Mutations in a nanobody modelled against catechol 2,3-dioxygenase

The target was a catechol 2,3-dioxygenase from Actinomycetes, or possibly one domain of it: MKLHHVQISMPAGAEDEARRFYGDALGLREVQKPPSLVGRGGCWFRAYDGDVIVAEIHLGVDSPFRPANKAHPGLVCESLDELEAVAERIERGTYEVSWAERDTFEGYARFHARDGFGNRIEVMTPTE

The starting binder was a nanobody (VHH) of 112 residues: EVQLVESGGGLVQAGGSLRLSCVASGIDISGDLMAWYRQPPGNERDWVATINKGGQRYADSVKGRFTVSRDNAKNTLYLQMNSLEPEDTATYYCWDAESQIWGQGTLVTVSS

Predicted starting complex, target first:
Amino acid sequence: MKLHHVQISMPAGAEDEARRFYGDALGLREVQKPPSLVGRGGCWFRAYDGDVIVAEIHLGVDSPFRPANKAHPGLVCESLDELEAVAERIERGTYEVSWAERDTFEGYARFHARDGFGNRIEVMTPTE
Amino acid sequence: EVQLVESGGGLVQAGGSLRLSCVASGIDISGDLMAWYRQPPGNERDWVATINKGGQRYADSVKGRFTVSRDNAKNTLYLQMNSLEPEDTATYYCWDAESQIWGQGTLVTVSS
């Protein structure tokens, strides 16, 4: 089996803020929700390798909203140069980036970021 | 012991202003992602504003009227609320992402 998507909670009515982080800062592409699900609010994002979908994140409205304490998706990029470029774009979007755990996962370099709601995202690349 | 304590709630007339404080003890909140939430009577807790190192974010319903800020020397988070409306009536909670703690809340009542 393969991972299809990860759902992350968001507050009602905050889709534009979600787009600023997951679209503009993180660099995922927003896709339209199926017509049957549009009425629930939220927004969906994909990462691609060429024409292939390689990751999908669903921001779903949750009421009451609370960001998860530990749960977060981890995304893999192809190189240290790309990892650093993504981190810089997130920082330019005025979001927090933490390198505190850069070297604590053997075989990878990584950073953690938080979206505008306090949800954590991990981005990483293999180092050997 | 780690605590967040909100204060500054009360009764205010529509169009008025109020400033909420959230004093942290047992942790240093400098640079932390922190947020304000509110729970209207009979409704669920809702996001109001977030502050981090890079700036502030606001729910659409409060944008332009509310300002979140922080005084690192006093270890205190603030919410300045202007142009208050009856729909802003709620218990307001502060939250710190690093410690994952909530305050006890402070009640704001906006009368017409």
């Amino acid at each position: 089996m393969k991972l299809h998507h990860v759902q992350i909670s968001m507050p009602a009515g905050a889709e534009d803020e979600a787009r600023r982080f997951y679209g503009d800062a993180l660099g995922l592409r927003e896709v339209q929700k199926p017509p049957s699900l549009v009425g629930r609010g939220g927004c969906w994002f994909r990462a691609y390798d060429g024409d292939v979908i390689v990751a999908e994140i669903h921001l779903g409205v949750d009421s009451p909203f609370r960001p998860a304490n530990k749960a977060h998706p981890g995304l893999v990029c192809e190189s240290l140069d790309e990892l650093e470029a993504v981190a810089e774009r997130i920082e330019r979007g005025t979001y927090e980036v933490s390198w505190a755990e850069r070297d604590t996962f053997e075989g990878y370099a990584r950073f953690h970021a938080r979206d505008g709601f306090g949800n954590r995202i991990e981005v990483m690349t293999p180092t050997e | 012991e780690v605590q967040l304590v909100e204060s500054g709630g009360g009764l205010v007339q529509a169009g008025g202003s109020l400033r909420l404080s959230c004093v942290a003890s047992g942790i240093d909140i400098s640079g932390d992602l922190m947020a304000w939430y509110r729970q209207p009577p009979g409704n669920e807790r809702d996001w109001v504003a977030t502050i981090n190192k890079g700036g502030q974010r606001y729910a659409d319903s409060v944008k332009g009227r509310f300002t979140v800020s922080r005084d690192n020397a006093k270890n205190t988070l603030y919410l300045q609320m202007n142009s208050l409306e009856p729909e802003d009536t709620a218990t307001y909670y502060c939250w710190d992402a690093e410690s994952q703690i909530w305050g006890q809340g402070t009640l704001v009542t906006v009368s017409s």

The site consisted largely of target loops, around P11, from S63 to N69 and from T94 to E96. It also took in the helical residues E17 and R20 and the stretch from R114 to G118, where a strand led into a turn. The nanobody met this surface with its framework and its three complementarity-determining regions (CDRs). Residues are numbered sequentially along each chain, not by an antibody scheme. None of these binders was made or assayed, and all structures and binding effects are computed predictions.

(1) The first variant combined R57W in CDR2 with Q100K in CDR3. Binder R57 had formed a salt bridge with target E17, hydrogen-bonded to T94 and the G93 backbone, and rested against Y95, while binder Q100 had touched target N69. The target was predicted to find this variant a looser partner than the starting design. The model could not place it reliably, so neither the new contacts nor the responsible mutation could be identified.

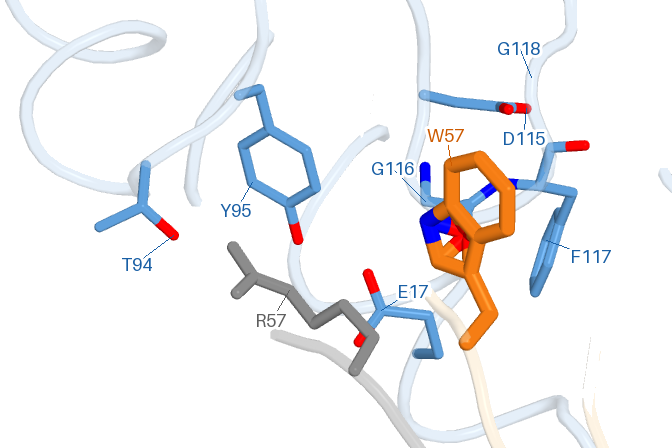
R57W near target E17, T94, Y95 and D115 to G118, with the old side chain in gray, the new one in orange and target residues in blue. Dashes in these pictures mark polar contacts in a single prediction; the text counts only contacts that most of the models share.

(2) R57L removed the same arginine and its polar network, and W95F reduced the CDR3 ring that lay against target P67. The pair was predicted to make a far better binder than the starting design, and both were carried forward. L57 rested on target T94 and Y95, and binder F95 kept the proline contact. Elsewhere, binder Y37 reached target P11, N52 reached E96, and D60 formed a salt bridge with R20. Smaller nonpolar side chains may have let the surfaces settle together, although neither mutation could be credited alone.

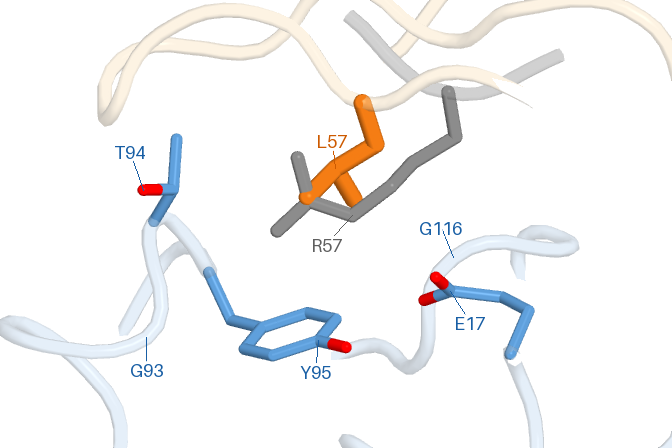
R57L beside target E17, G93, T94, Y95 and G116.

(3) A97Y enlarged a CDR3 alanine that only grazed target R114 and G118. In the prediction, this variant underperformed the best design so far. The tyrosine reached target P67 and G118, but the nanobody shifted, gaining contacts around target P64 and F65 while its L33 left G118 and its Y37 left P11 and F65. The ring probably needed more room than the original arrangement offered.

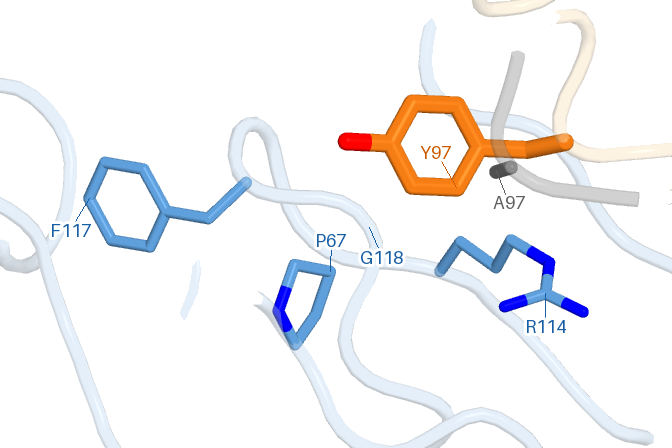
A97Y among target P67, R114, F117 and G118.

(4) Q100Y replaced the CDR3 glutamine that touched target N69. This variant was expected to bind more tightly than the best design so far, and it took that place. Y100 lay along target P67, A68 and N69 and hydrogen-bonded to the P67 backbone. Binder Y37 and W47 also gained hydrogen bonds to the backbone of target F117 and G116, respectively, although binder N52 left E96. A broad ring with a polar tip appeared well suited to covering this loop.

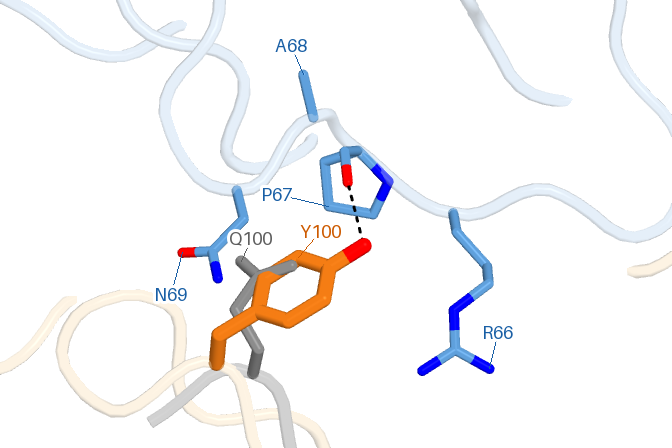
Q100Y alongside target R66 to N69.

(5) L33Y altered the CDR1 leucine that rested on target R114 and G118. Following this mutation, predicted binding was sharply reduced. The tyrosine nevertheless kept both contacts, added F117 and made hydrogen bonds to the target backbone from D115 to G118. The contacts did not explain the loss. One possibility was that burying a hydroxyl against this turn cost more in lost hydration and crowding than the bonds returned.

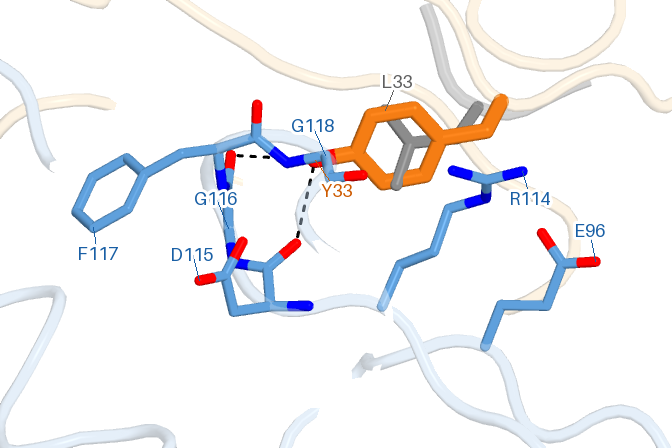
L33Y with target E96 and R114 to G118.

(6) G55L added a side chain to a CDR2 glycine that had only brushed target T94. The target was predicted to find this variant a much looser partner. The leucine met target E17 in a shifted binding mode, in which binder L33 lost R114 and binder Y37 lost both F65 and its hydrogen bond to F117. The loop may have depended on the small size or backbone freedom of glycine.

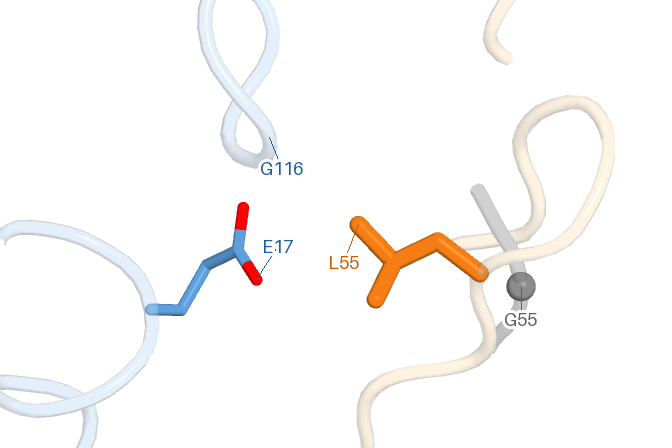
G55L near target E17 and G116, with the old binder superimposed on the new pose.

(7) G31S changed a CDR1 glycine that had no persistent contact with the target. Against the best design so far, it was predicted to leave binding about the same, and it was not kept. The serine only skimmed target E96, probably too lightly to matter.

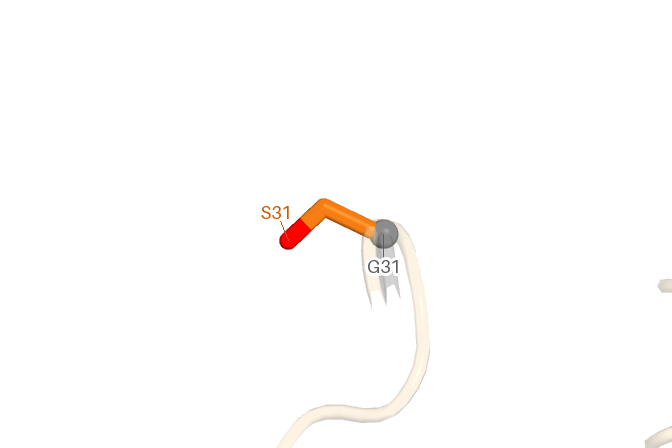
G31S, with no target residue close enough to be drawn.

(8) A97L returned to the CDR3 alanine, which by then sat against target R114. The modelled variant greatly underperformed the best design so far. L97 touched target G118 and hydrogen-bonded to R114 through its own backbone, but the nanobody again moved. Binder L33 lost G118, and binder Y37 lost F65 and F117. Since both tyrosine and leucine displaced the same neighbours, bulk was the likely difficulty at position 97.

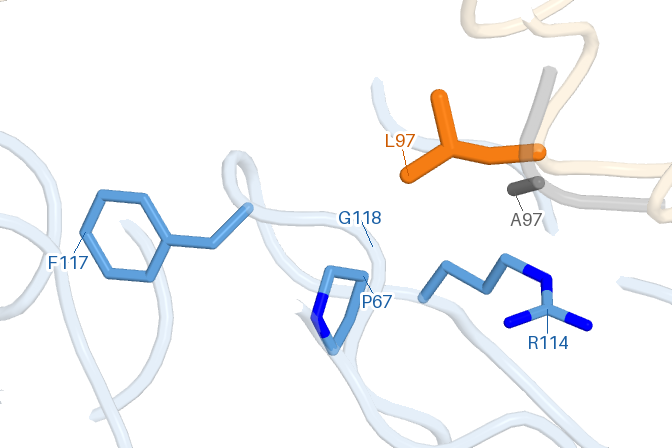
A97L among target P67, R114, F117 and G118.

(9) Y100N shortened the CDR3 residue that covered target P67 to N69 and bonded to the P67 backbone. This variant was expected to bind less tightly than the best design so far. Asparagine retained only N69, much like the original glutamine, and binder W102 lost its contact with P67. An amide apparently could not substitute for the reach and flat surface of the ring.

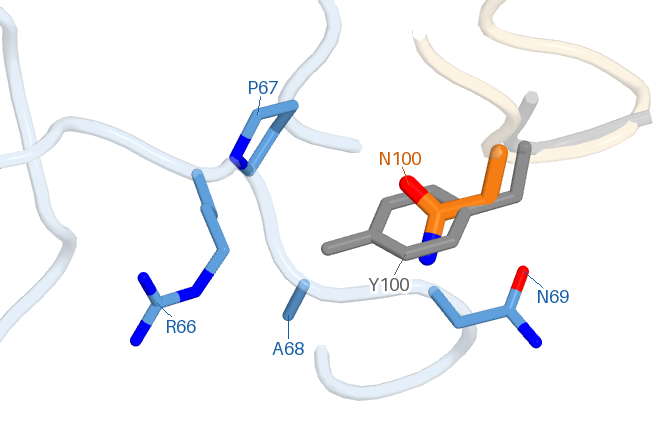
Y100N alongside target R66 to N69.

(10) Y100E exchanged the same loop-covering tyrosine for an acidic residue. Predicted binding was greatly reduced. The glutamate abandoned the loop for salt bridges with target R114 and R120, while binder W47 lost E17 and its hydrogen bond to G116, and binder L57 lost T94. The new charge pairs seemed a poor return for the uncovered loop and the disturbance elsewhere.

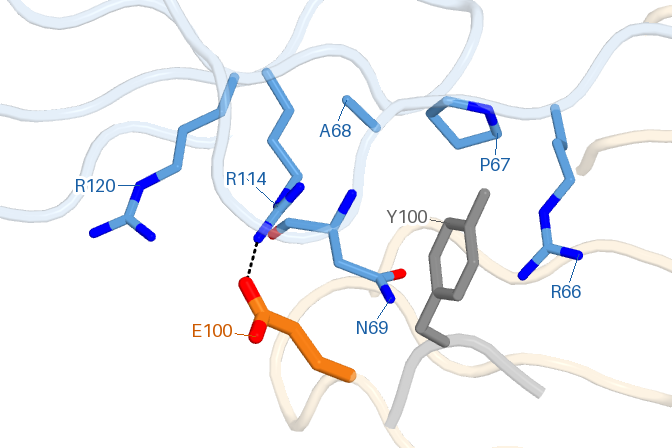
Y100E with target R66 to N69, R114 and R120.

(11) L33Y was next paired with N52L in CDR2. Binder L33 had rested on target R114 and G118, and binder N52 had hydrogen-bonded to the backbone of target T94. The target was predicted to find the double mutant a far looser partner. Y33 again bonded to the backbone of the turn, while L52 settled on target T94 and Y95, and binder L57 lost T94. Because L33Y had produced a large loss by itself, the effect of N52L remained uncertain.

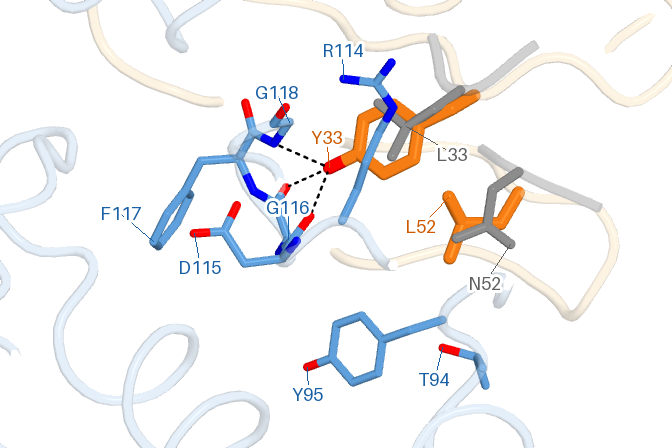
L33Y and N52L with target T94, Y95 and R114 to G118.

(12) Y58N changed a CDR2 tyrosine in marginal contact with target R20, and F95N changed the CDR3 ring that lay on target P67. Together they were predicted to leave a far poorer binder, for which no dependable binding geometry emerged. Losing the nonpolar partner of the proline was a plausible cause, but this variant could not separate the two mutations.

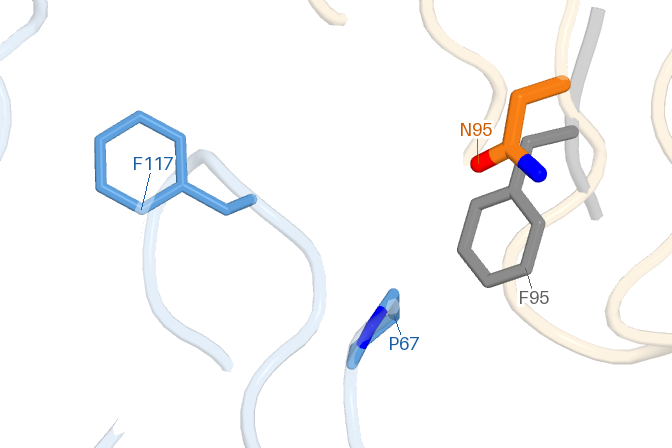
F95N beside target P67 and F117.

(13) Y58N was then made alone, removing the ring that grazed target R20. In the prediction it underperformed the best design so far, though by less than the double mutant, which suggested that F95N had added to that loss. N58 made no lasting contact with the target. So faint an original contact hardly explained the result, and the tyrosine may instead have supported the nanobody's own structure.

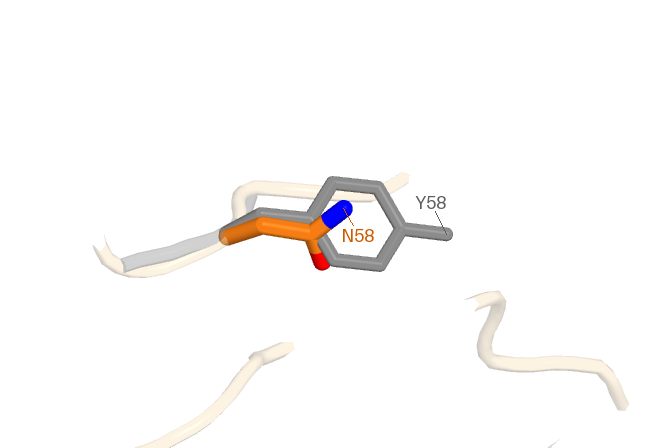
Y58N, with the old binder superimposed on the new pose and no target residue near enough to be drawn.

(14) K53R and L57W were combined in CDR2, where K53 had made no regular target contact and L57 had rested on target T94 and Y95. The variant was expected to bind much less tightly than the best design so far. R53 stayed clear of the target. W57 moved to target E17 and G116, hydrogen-bonding to the former, and the salt bridge between binder D60 and target R20 disappeared. Tryptophan may have been too large here, but it was never tried without a second mutation.

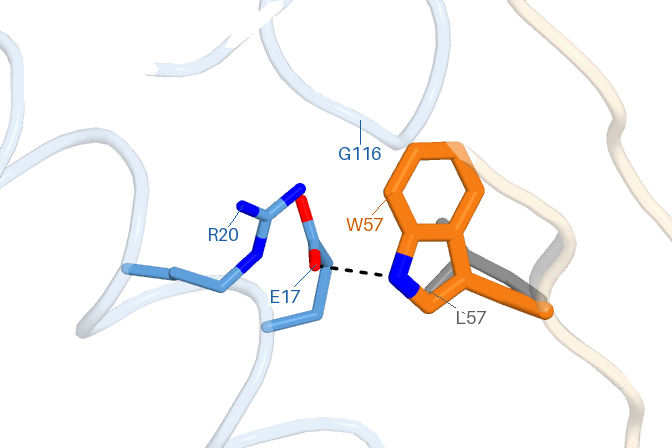
L57W near target E17, R20 and G116, with the old binder superimposed on the new pose.

(15) K53Y replaced the same lysine, which lay clear of the target, with an aromatic residue. Following this mutation, predicted binding was reduced. The tyrosine did not engage the target consistently either, so direct contacts offered no explanation.

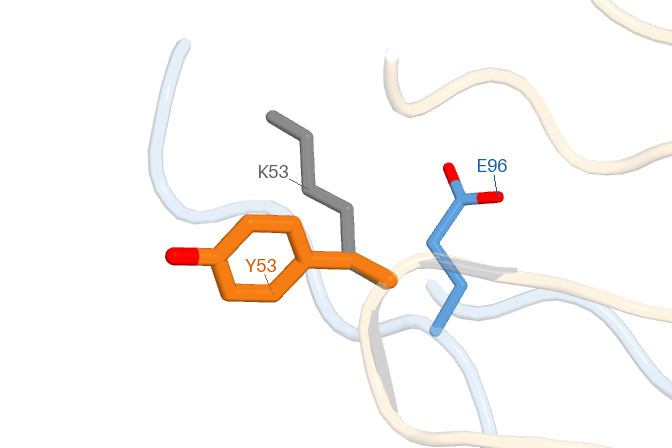
K53Y in the vicinity of target E96.

(16) L33F placed a plain aromatic ring where the CDR1 leucine had rested on target R114 and G118. The target was predicted to find this variant a tighter partner, and it became the best design so far. F33 kept both contacts and extended them to G116 and F117. Glycines leave the backbone exposed, which probably let a flat ring lie close against the turn. The contrast with L33Y pointed to the hydroxyl as that variant's liability.

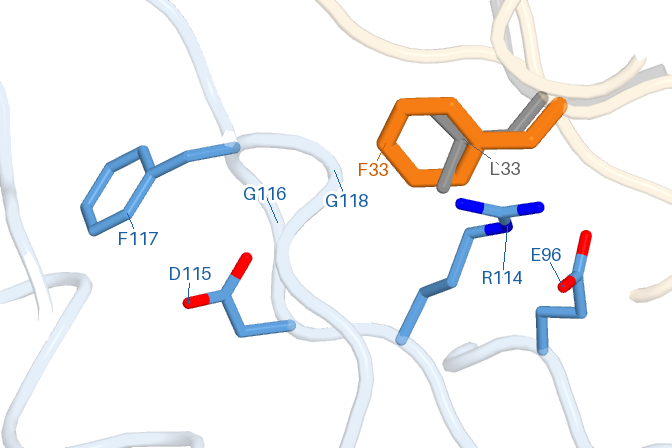
L33F with target E96 and R114 to G118.

(17) F33I substituted a branched aliphatic side chain for the ring spanning target R114 and G116 to G118. It was predicted to leave a far poorer binder. Isoleucine touched target E96 and R114 but lost the turn, and binder E44 lost a hydrogen bond to target S63. Hydrophobicity alone seemed insufficient, since leucine and phenylalanine both reached G118 whereas isoleucine, which branches nearer the backbone, did not.

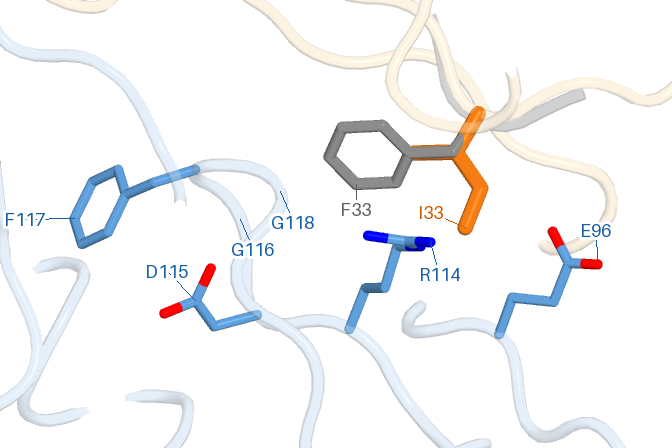
F33I with target E96 and R114 to G118.

The best design overall was variant 16, which carried L33F, R57L, W95F and Q100Y. Its interface was modelled with confidence, and it was predicted to bind far better than the starting nanobody.

Its sequence was: EVQLVESGGGLVQAGGSLRLSCVASGIDISGDFMAWYRQPPGNERDWVATINKGGQLYADSVKGRFTVSRDNAKNTLYLQMNSLEPEDTATYYCFDAESYIWGQGTLVTVSS

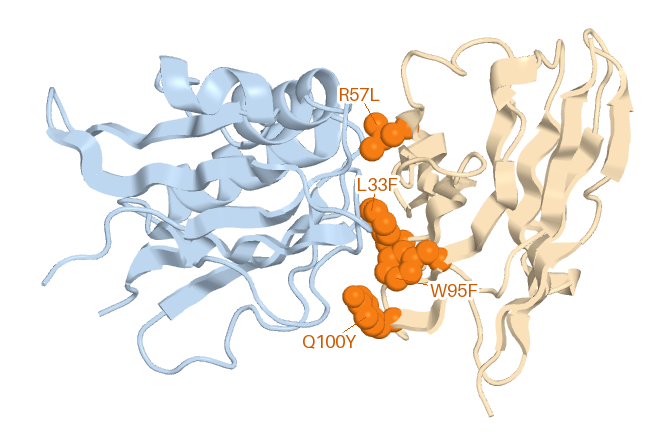
The whole final complex, with the target in pale blue, the binder in pale orange and the side chains that differ from the start as orange spheres.

The predictions favored a binder that covered both the target's G116 to G118 turn and its P67 loop with aromatic rings. At the turn, binder position 33 did best with phenylalanine, while framework Y37 and W47 and CDR2 T50 supplied hydrogen bonds to the target backbone. At the loop, tyrosine was preferred at position 100, with binder F95 and W102 also resting on P67. Leucine at position 57 suited target T94 and Y95, although its benefit was seen only together with W95F. Salt bridges from binder D60 to target R20 and from binder E98 to target R114 accompanied these contacts.

The models also favored keeping binder G55 and A97 small and retaining K53 and Y58, despite their slight or absent contacts. They disfavored tyrosine or isoleucine at position 33, a short amide or an acid at position 100 and, less certainly, tryptophan at 57 and asparagine at 95. Added hydrogen bonds and salt bridges did not in themselves improve predicted binding, and the preferred side chains were those that fitted the surface without displacing their neighbours.